Client: The target is a DUF4160 domain-containing protein from Bacillota, and the binder is a 63-residue minibinder.

Target sequence: MGELTRFDNVRIYMNYMDTDRHQEPHFHIELSDGKEASISIATGKILAGRIDNRTHKIIIAWILIHKEELWDRWNKAVSGKNFGKIPPKINL

Starting binder sequence: DDDQFDYDVDGLSMEELADYLNKIKARMAIQLARGNMKRYARLKAKFMKAAKKLDKKMAEWAQ

Predicted structure:
């Protein structure tokens, strides 16, 4: 797996070649208590697992901000290519 | 109208910024569908300012 970012009690990551359970582009989140969820890049909807509403709202907004970077990282991850973290926007 | 998005975003929490961004995005979609490109551009500018603020707050928590 490769970490994209983290904030508060949340870590966001992608697994390499992660198409076995969910074919659509997605990422994973891990909470500090060990709970996990999978989130669709295209819709922001929870594909598996469960997260609190506050965290989900923040993640949806983060997707809106970083949609292009998320697609880039997804394409790299499914191809087995290395990818880096998603940096904050500096040119907004 | 634009007044509903004239909040001082510097004082908002991450959740408040997320709510603000989602509301602006929904309004942007409406204005785009209606062809109101001037209002769309104003909303987009507010969106980008708040997006930068949210990213900054998230980066501060990434320690």
């Amino acid at each position: 797996m490769g970490e994209l970012t983290r904030f508060d009690n949340v870590r966001i990551y992608m697994n390499y070649m992660d198409t076995d359970r969910h074919q659509e582009p997605h990422f994973h989140i891990e909470l500090s208590d060990g709970k996990e969820a999978s989130i669709s890049i295209a819709t922001g909807k929870i594909l598996a697992g469960r997260i609190d509403n506050r965290t989900h709202k923040i993640i949806i907004a983060w997707i809106l901000i970083h949609k292009e970077e998320l697609w880039d990282r997804w394409n790299k991850a499914v191809s087995g290519k290395n990818f880096g973290k998603i940096p904050p926007k500096i040119n907004l | 109208d634009d007044d509903q998005f004239d909040y001082d975003v510097d004082g908002l929490s991450m959740e408040e910024l997320a709510d603000y961004l989602n509301k602006i995005k929904a309004r942007m979609a409406i204005q785009l569908a209606r062809g109101n490109m001037k209002r769309y551009a104003r909303l987009k500018a507010k969106f980008m300012k708040a997006a930068k603020k949210l990213d900054k707050k998230m980066a501060e928590w990434a320690q």

What does the site look like?

Consultant: It centres on a helical stretch of the target, from the basic R54 and K57 through the largely hydrophobic I58, I60, A61, W62, L64 and I65 to H66. Target residues R6, F7 and D8 border it, as does the C-terminal loop from P88 to L92. The binder lays two helices across this surface. All structures and binding outcomes here are computed, and none is measured.

Client: Does N22I bring about stronger binding than the starting design has?

Consultant: Yes, far stronger binding is predicted. Binder N22, on the first helix, only grazes target K57, I60, A61 and L64, whereas isoleucine settles against I60. A nonpolar side chain probably suits this mostly hydrophobic patch better than an amide does. The N22I design becomes the incumbent, the best so far and the base for further replacements.

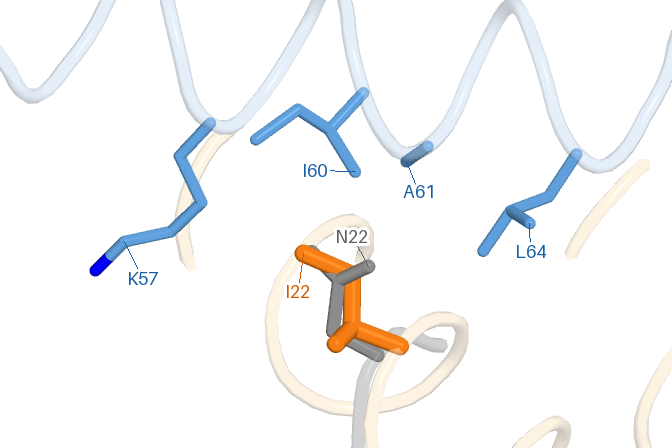
N22I beside target K57, I60, A61 and L64, with the old side chain gray, the new one orange and target residues blue. Each close-up shows one of several predicted models, with close polar atoms joined by dashes; a bond that most other predictions lack is treated as absent in the text.

Client: Is the binder worse than the incumbent after M14I/D55L?

Consultant: No, it is predicted to bind about the same. Binder position 14 keeps target I58 but loses F7. On the second helix, binder D55 hydrogen-bonds to target H66 and the K89 backbone; leucine trades those bonds for broader packing against I65, H66, P88, K89 and I90. The replacements may offset each other or both be neutral. Neither is kept.

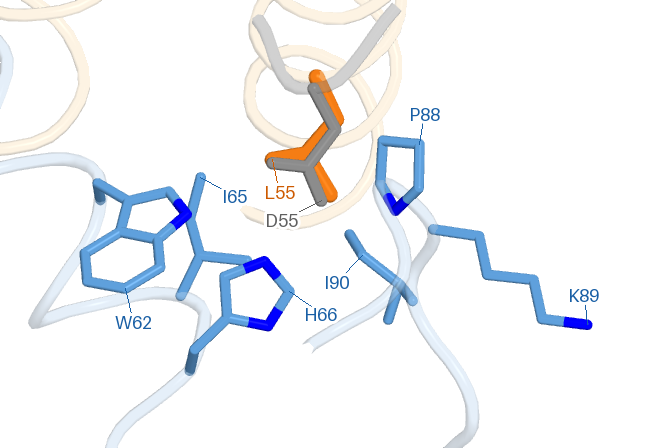
D55L among target I65, H66, P88, K89 and I90.

Client: If we make A18I/D55M, do we lose affinity?

Consultant: Yes, predicted affinity falls sharply. No reliable bound arrangement emerges, so the new contacts are unknown. Binder A18 sits against target K57 and I58, where a branched side chain may not fit, but the replacement of binder D55 could also contribute. The incumbent stays.

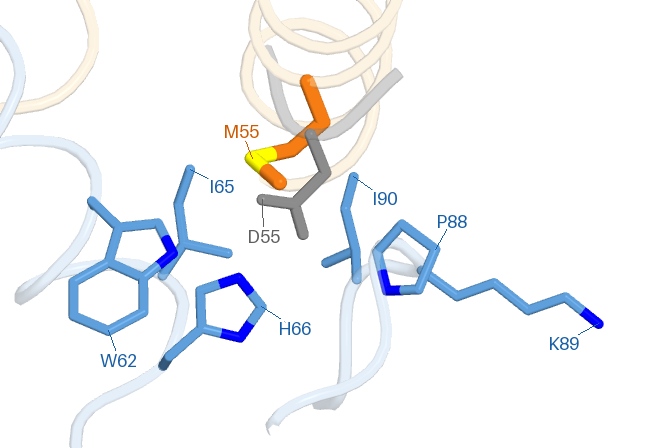
D55M with target I65, H66, P88 and K89.

Client: Is binding lower or higher after A51Y/M58Y?

Consultant: Lower, by prediction. Binder Y51 keeps alanine's contact with target I65, hydrogen-bonds to its backbone and reaches K89. Binder Y58 keeps methionine's partners, target F7 and W62, adds I58 and I65, and bonds to the backbones of I58 and W62. Contacts shift elsewhere, with binder M14 losing target F7 and binder F47 losing target L64, so the rings may disturb how the helices sit. The pair is dropped.

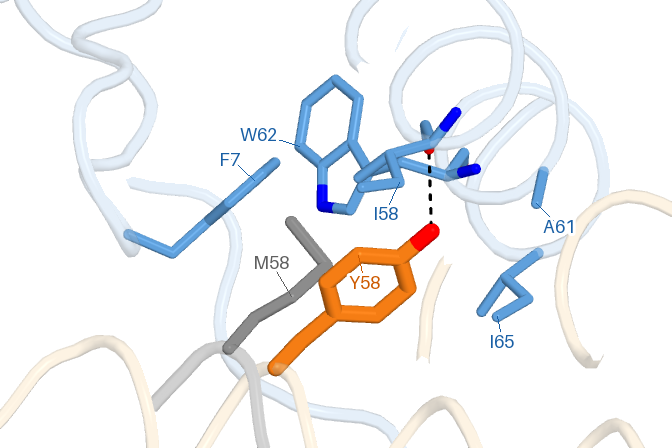
M58Y among target F7, I58, A61, W62 and I65.

Client: Is D55L/M58L bad news for binding?

Consultant: No, the prediction is neither good nor bad. Binder L55 again exchanges hydrogen bonds for packing, here against target I65, H66, P88 and K89. Binder L58 holds target F7 but loses methionine's contact with W62. A gain at one position could be masking a loss at the other, and the incumbent stands.

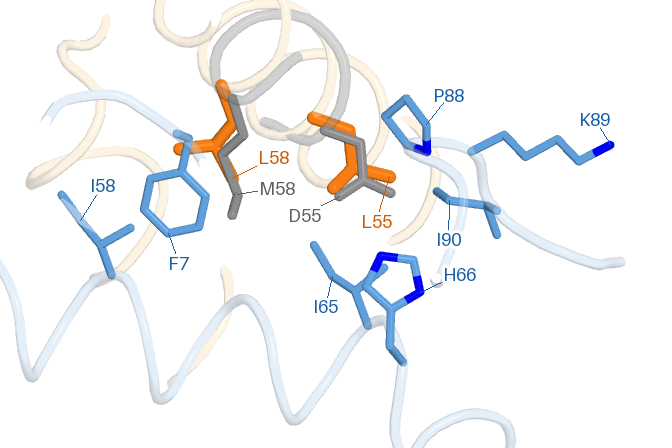
D55L/M58L with target F7, I65, H66, P88 and K89.

Client: Does I22Q reduce binding to the target?

Consultant: Yes, it reduces predicted binding. Glutamine rests against target I60 just as isoleucine does, so the contacts alone don't explain it. With both asparagine and glutamine trailing isoleucine, this position seems to prefer hydrocarbon to an amide. The binder keeps I22.

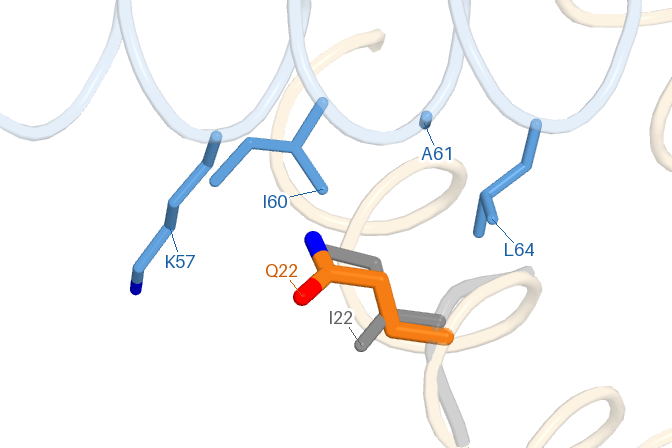
I22Q beside target K57, I60, A61 and L64.

Client: Does A18L/D55N give stronger binding than the incumbent's?

Consultant: No, modelled binding weakens greatly. The binder cannot be placed with confidence, leaving only the old contacts to reason from. Leucine may crowd target K57 and I58 where binder A18 fits, while asparagine removes the charge of binder D55 beside target H66. Their effects can't be separated, and neither is kept.

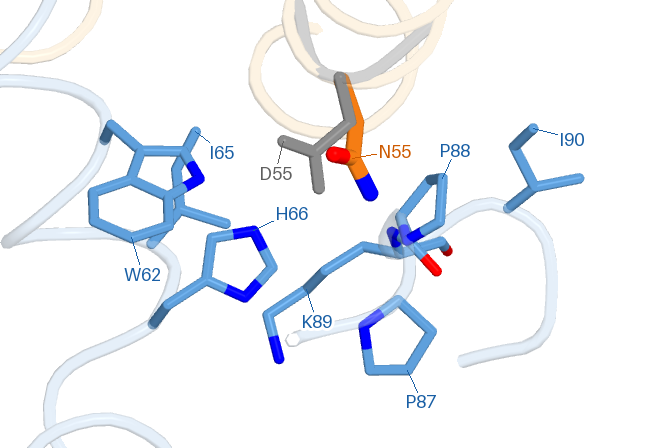
D55N laid onto the incumbent's pose, near target H66, P88 and K89.

Client: Does M48R make this a worse binder?

Consultant: No, it is expected to bind about the same. Neither the incumbent's methionine nor the arginine makes a persistent target contact from this second-helix position, which may be why the added charge matters little. The incumbent is unchanged.

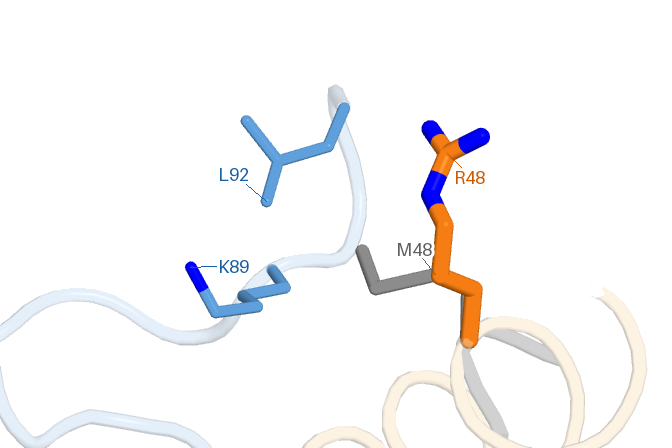
M48R with target K89 and L92.

Client: Do we lose affinity with E15K/A18S?

Consultant: Yes, computed affinity falls. Binder E15 lies against target R54 and K57 and forms a salt bridge with K57. Lysine keeps only R54 and brings positive charge to an already basic patch. Binder S18 retains alanine's contacts with target K57 and I58, though it is more polar, and binder D19 stops packing against target K57. Charge repulsion is plausible, but serine may share the blame. Both are dropped.

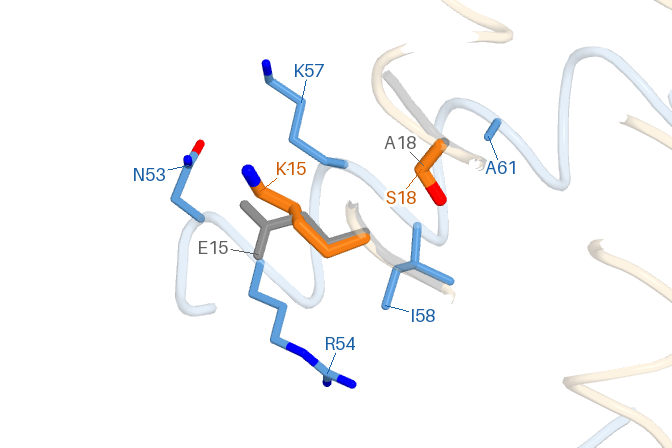
E15K/A18S beside target R54, K57 and I58.

Client: Does binding go down or up with M48I/D55L?

Consultant: Up, in the prediction. Binder I48, like the methionine, has no lasting target contact. Binder L55 gives up aspartate's hydrogen bonds and nestles against target I65, H66, P88 and K89. Meanwhile binder K52 gains target I90 and binder L54 loses target I65. Leucine's nonpolar packing is a tempting explanation, but D55L brings no net gain in its other pairings, so the credit belongs to the pair. Both join N22I in the new incumbent.

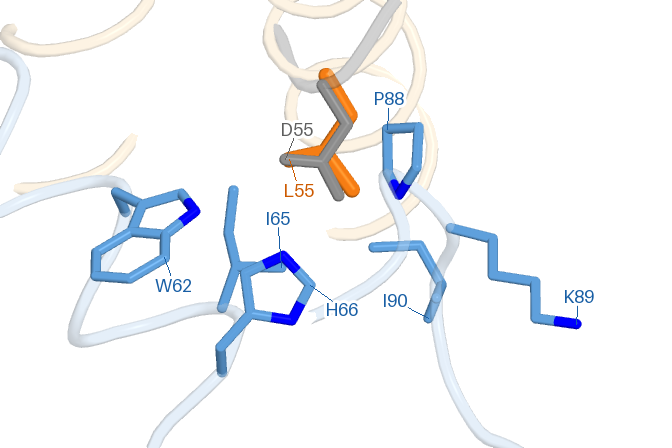
D55L among target I65, H66, P88, K89 and I90.

Client: Is D19A/L54K bad for binding?

Consultant: Yes, it is predicted to be very bad, and no dependable complex results. Alanine removes the salt bridge between binder D19 and target K57. Binder L54 only brushes target A61 and I65, but lysine there would put a charge near nonpolar surface and might unsettle the binder's own fold. Either could be responsible, and the incumbent stays.

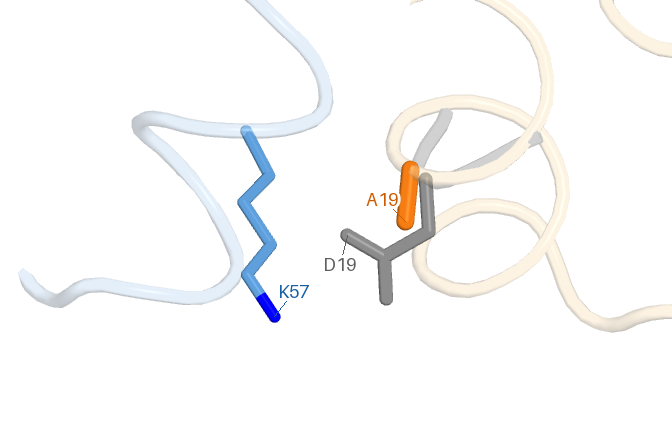
D19A laid onto the incumbent's pose, beside target K57.

Client: Does M58G reduce binding?

Consultant: No, predicted binding holds. Glycine gives up methionine's packing against target F7 and W62, but its backbone hydrogen-bonds to that of target D8. Binder L54 and L55 now reach target F7, and binder M14 meets target D8, which may compensate. With no gain, the binder keeps M58.

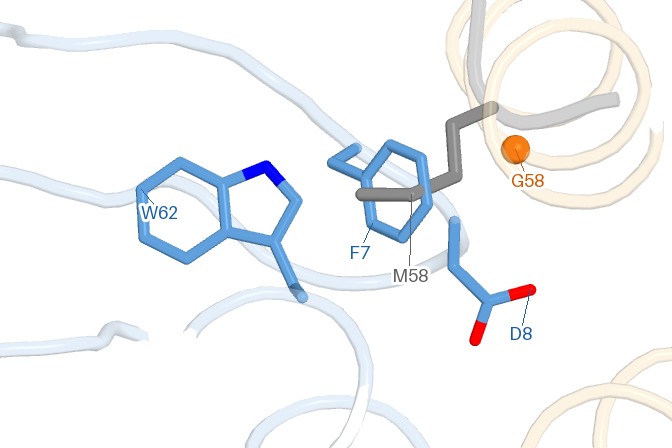
M58G with target F7, D8 and W62.

Client: Does D19E/K52S strengthen binding?

Consultant: No, modelled binding matches the incumbent's. Binder E19 still touches target K57 but lacks aspartate's salt bridge, and binder S52 hardly reaches target I90, which the lysine lies against. Neither interaction looks essential, and neither replacement is carried forward.

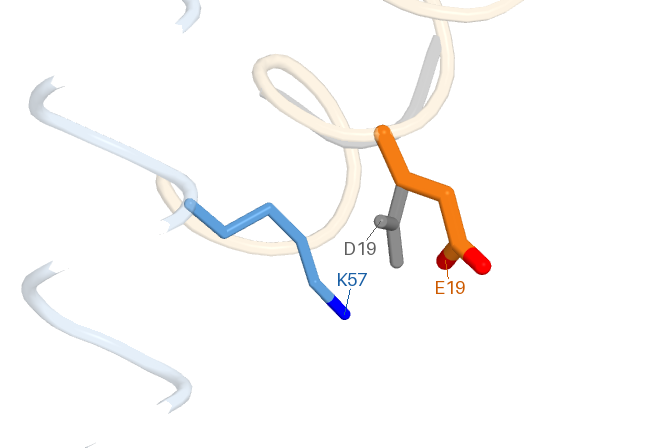
D19E beside target K57.

Client: Is binding lower or higher after M58Y alone?

Consultant: Much lower, as modelled. Tyrosine retains methionine's contacts with target F7 and W62, adds target I58, and hydrogen-bonds to the backbones of I58 and W62. Those additions don't explain a loss. Since glycine is tolerated here, the likely trouble is fitting a large, rigid ring into limited room. Methionine stays.

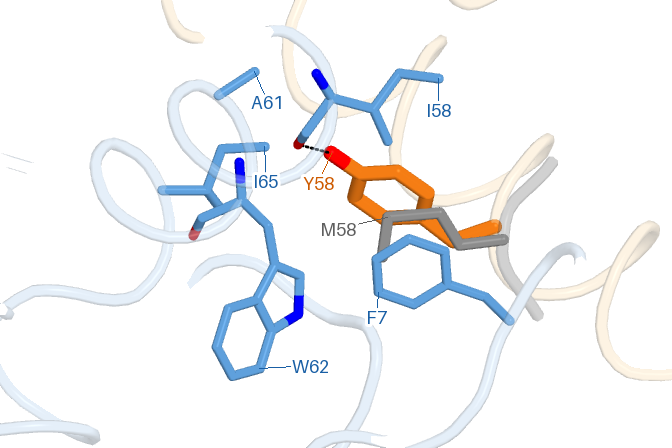
M58Y among target F7, I58, A61, W62 and I65.

Client: Does E15Y spell bad news for binding?

Consultant: No, it is predicted to be neutral. Tyrosine stays against target R54 and K57, with a hydrogen bond to K57 in place of glutamate's salt bridge. A ring can lie along these long basic side chains, which may make up for the missing charge. The incumbent keeps E15.

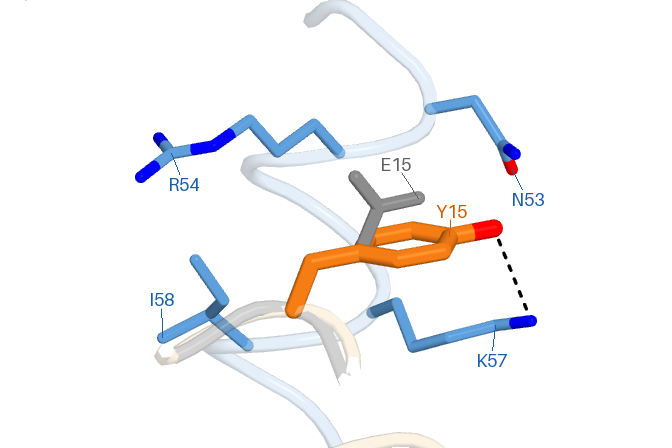
E15Y beside target N53, R54, K57 and I58.

Client: Does L55I/M58I weaken binding to the target?

Consultant: Yes, computed binding weakens. At binder position 55, isoleucine keeps leucine's partners and adds target I90; at binder position 58, it keeps target F7 but loses W62. Glycine loses W62 without harm, so that alone is a poor explanation. Isoleucine branches next to the backbone and may fit this helix less well at either position. The pair is dropped.

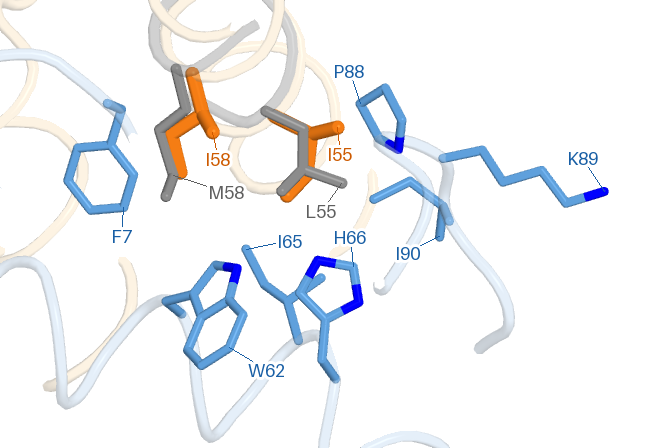
L55I/M58I with target F7, W62, I65, H66 and I90.

Client: Does E15F bring stronger binding than the incumbent's?

Consultant: No, predicted binding is about level. Phenylalanine preserves glutamate's packing against target R54 and K57, with neither a salt bridge nor a hydrogen bond. That suggests an aromatic ring can serve here without any polar link. The incumbent stands.

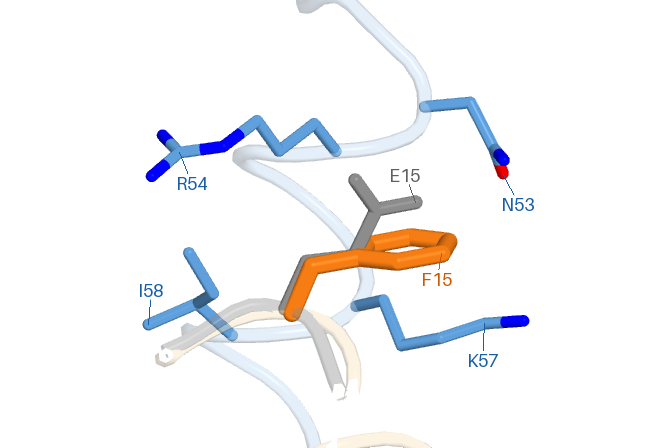
E15F beside target N53, R54, K57 and I58.

Client: Is the binder worse after L55Y?

Consultant: Yes, it is predicted to bind far worse. Tyrosine keeps leucine's contacts with target I65, H66, P88 and K89, adds I90, and hydrogen-bonds to H66 and the K89 backbone. Nothing in those contacts accounts for the drop, though the ring may be too bulky to sit comfortably between the target's helix and loop. Leucine stays.

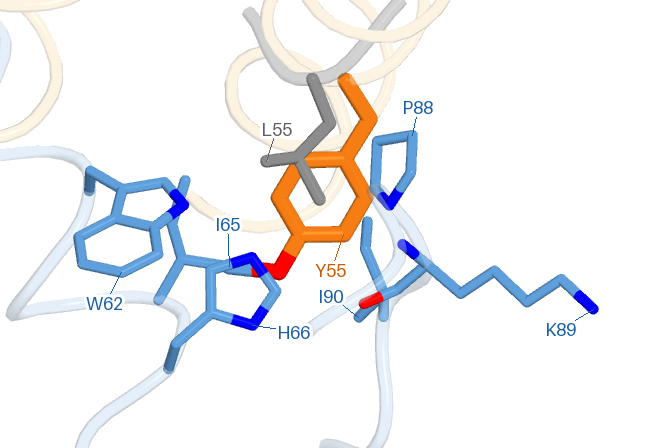
L55Y among target I65, H66, P88, K89 and I90.

Client: If we make W61N, do we lose affinity?

Consultant: No, we gain predicted affinity. Binder W61, at the end of the second helix, leans on target F7. With asparagine that contact goes, and a backbone-to-backbone hydrogen bond forms with target D8. Because the bond uses the main chain, the benefit may come from removing the large ring and allowing a closer approach, more than from the amide itself. This design becomes the incumbent.

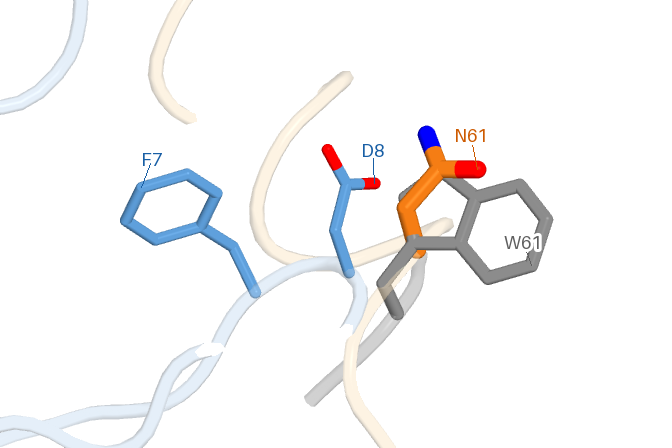
W61N with target F7 and D8.

Client: Which design is best overall?

Consultant: The one carrying N22I/M48I/D55L/W61N. It is predicted to bind far better than the starting design, and its interface is modelled with confidence.

Final binder sequence: DDDQFDYDVDGLSMEELADYLIKIKARMAIQLARGNMKRYARLKAKFIKAAKKLLKKMAENAQ

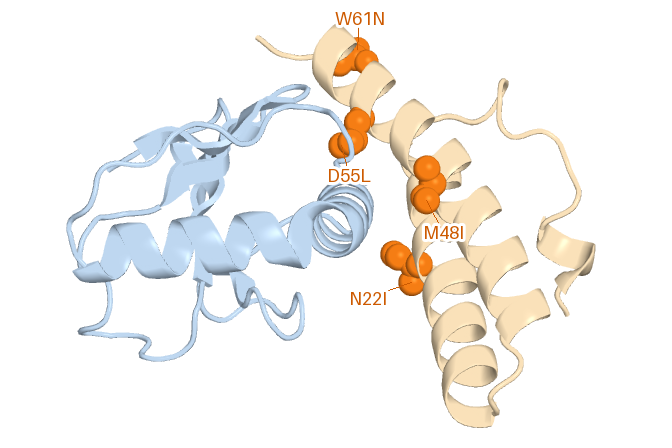
The final complex, with the target pale blue, the binder pale orange and the side chains that differ from the start as orange spheres.

Client: What does this target want from a binder?

Consultant: The predictions favor a hydrophobic face made mostly of small and medium side chains. On the binder's first helix, that means isoleucine over an amide at 22, against target I60, with binder M14 and L21 covering target I58 and A61. On the second, they favor leucine at 55, as paired with isoleucine at 48. In the final complex, binder L55 meets target I65, H66 and P88 to I90, while binder I48 reaches target L92. Binder F47 and A51 also cover target I65. Binder M58 lies against target F7, I58 and W62, although glycine does about as well, and at binder position 61 asparagine beats tryptophan.

Near target R54 and K57, the predictions accept glutamate or an aromatic ring at binder position 15 and either acidic residue at 19. Alanine is the safest choice at binder position 18, since every design that enlarges it fares worse, though always alongside another replacement.

They most clearly disfavor tyrosine at binder position 55 or 58, where extra contacts come with much weaker predicted binding. On the less certain evidence of paired replacements, they also discourage lysine at binder position 15 or 54, alanine at 19, and isoleucine at 55 and 58 together.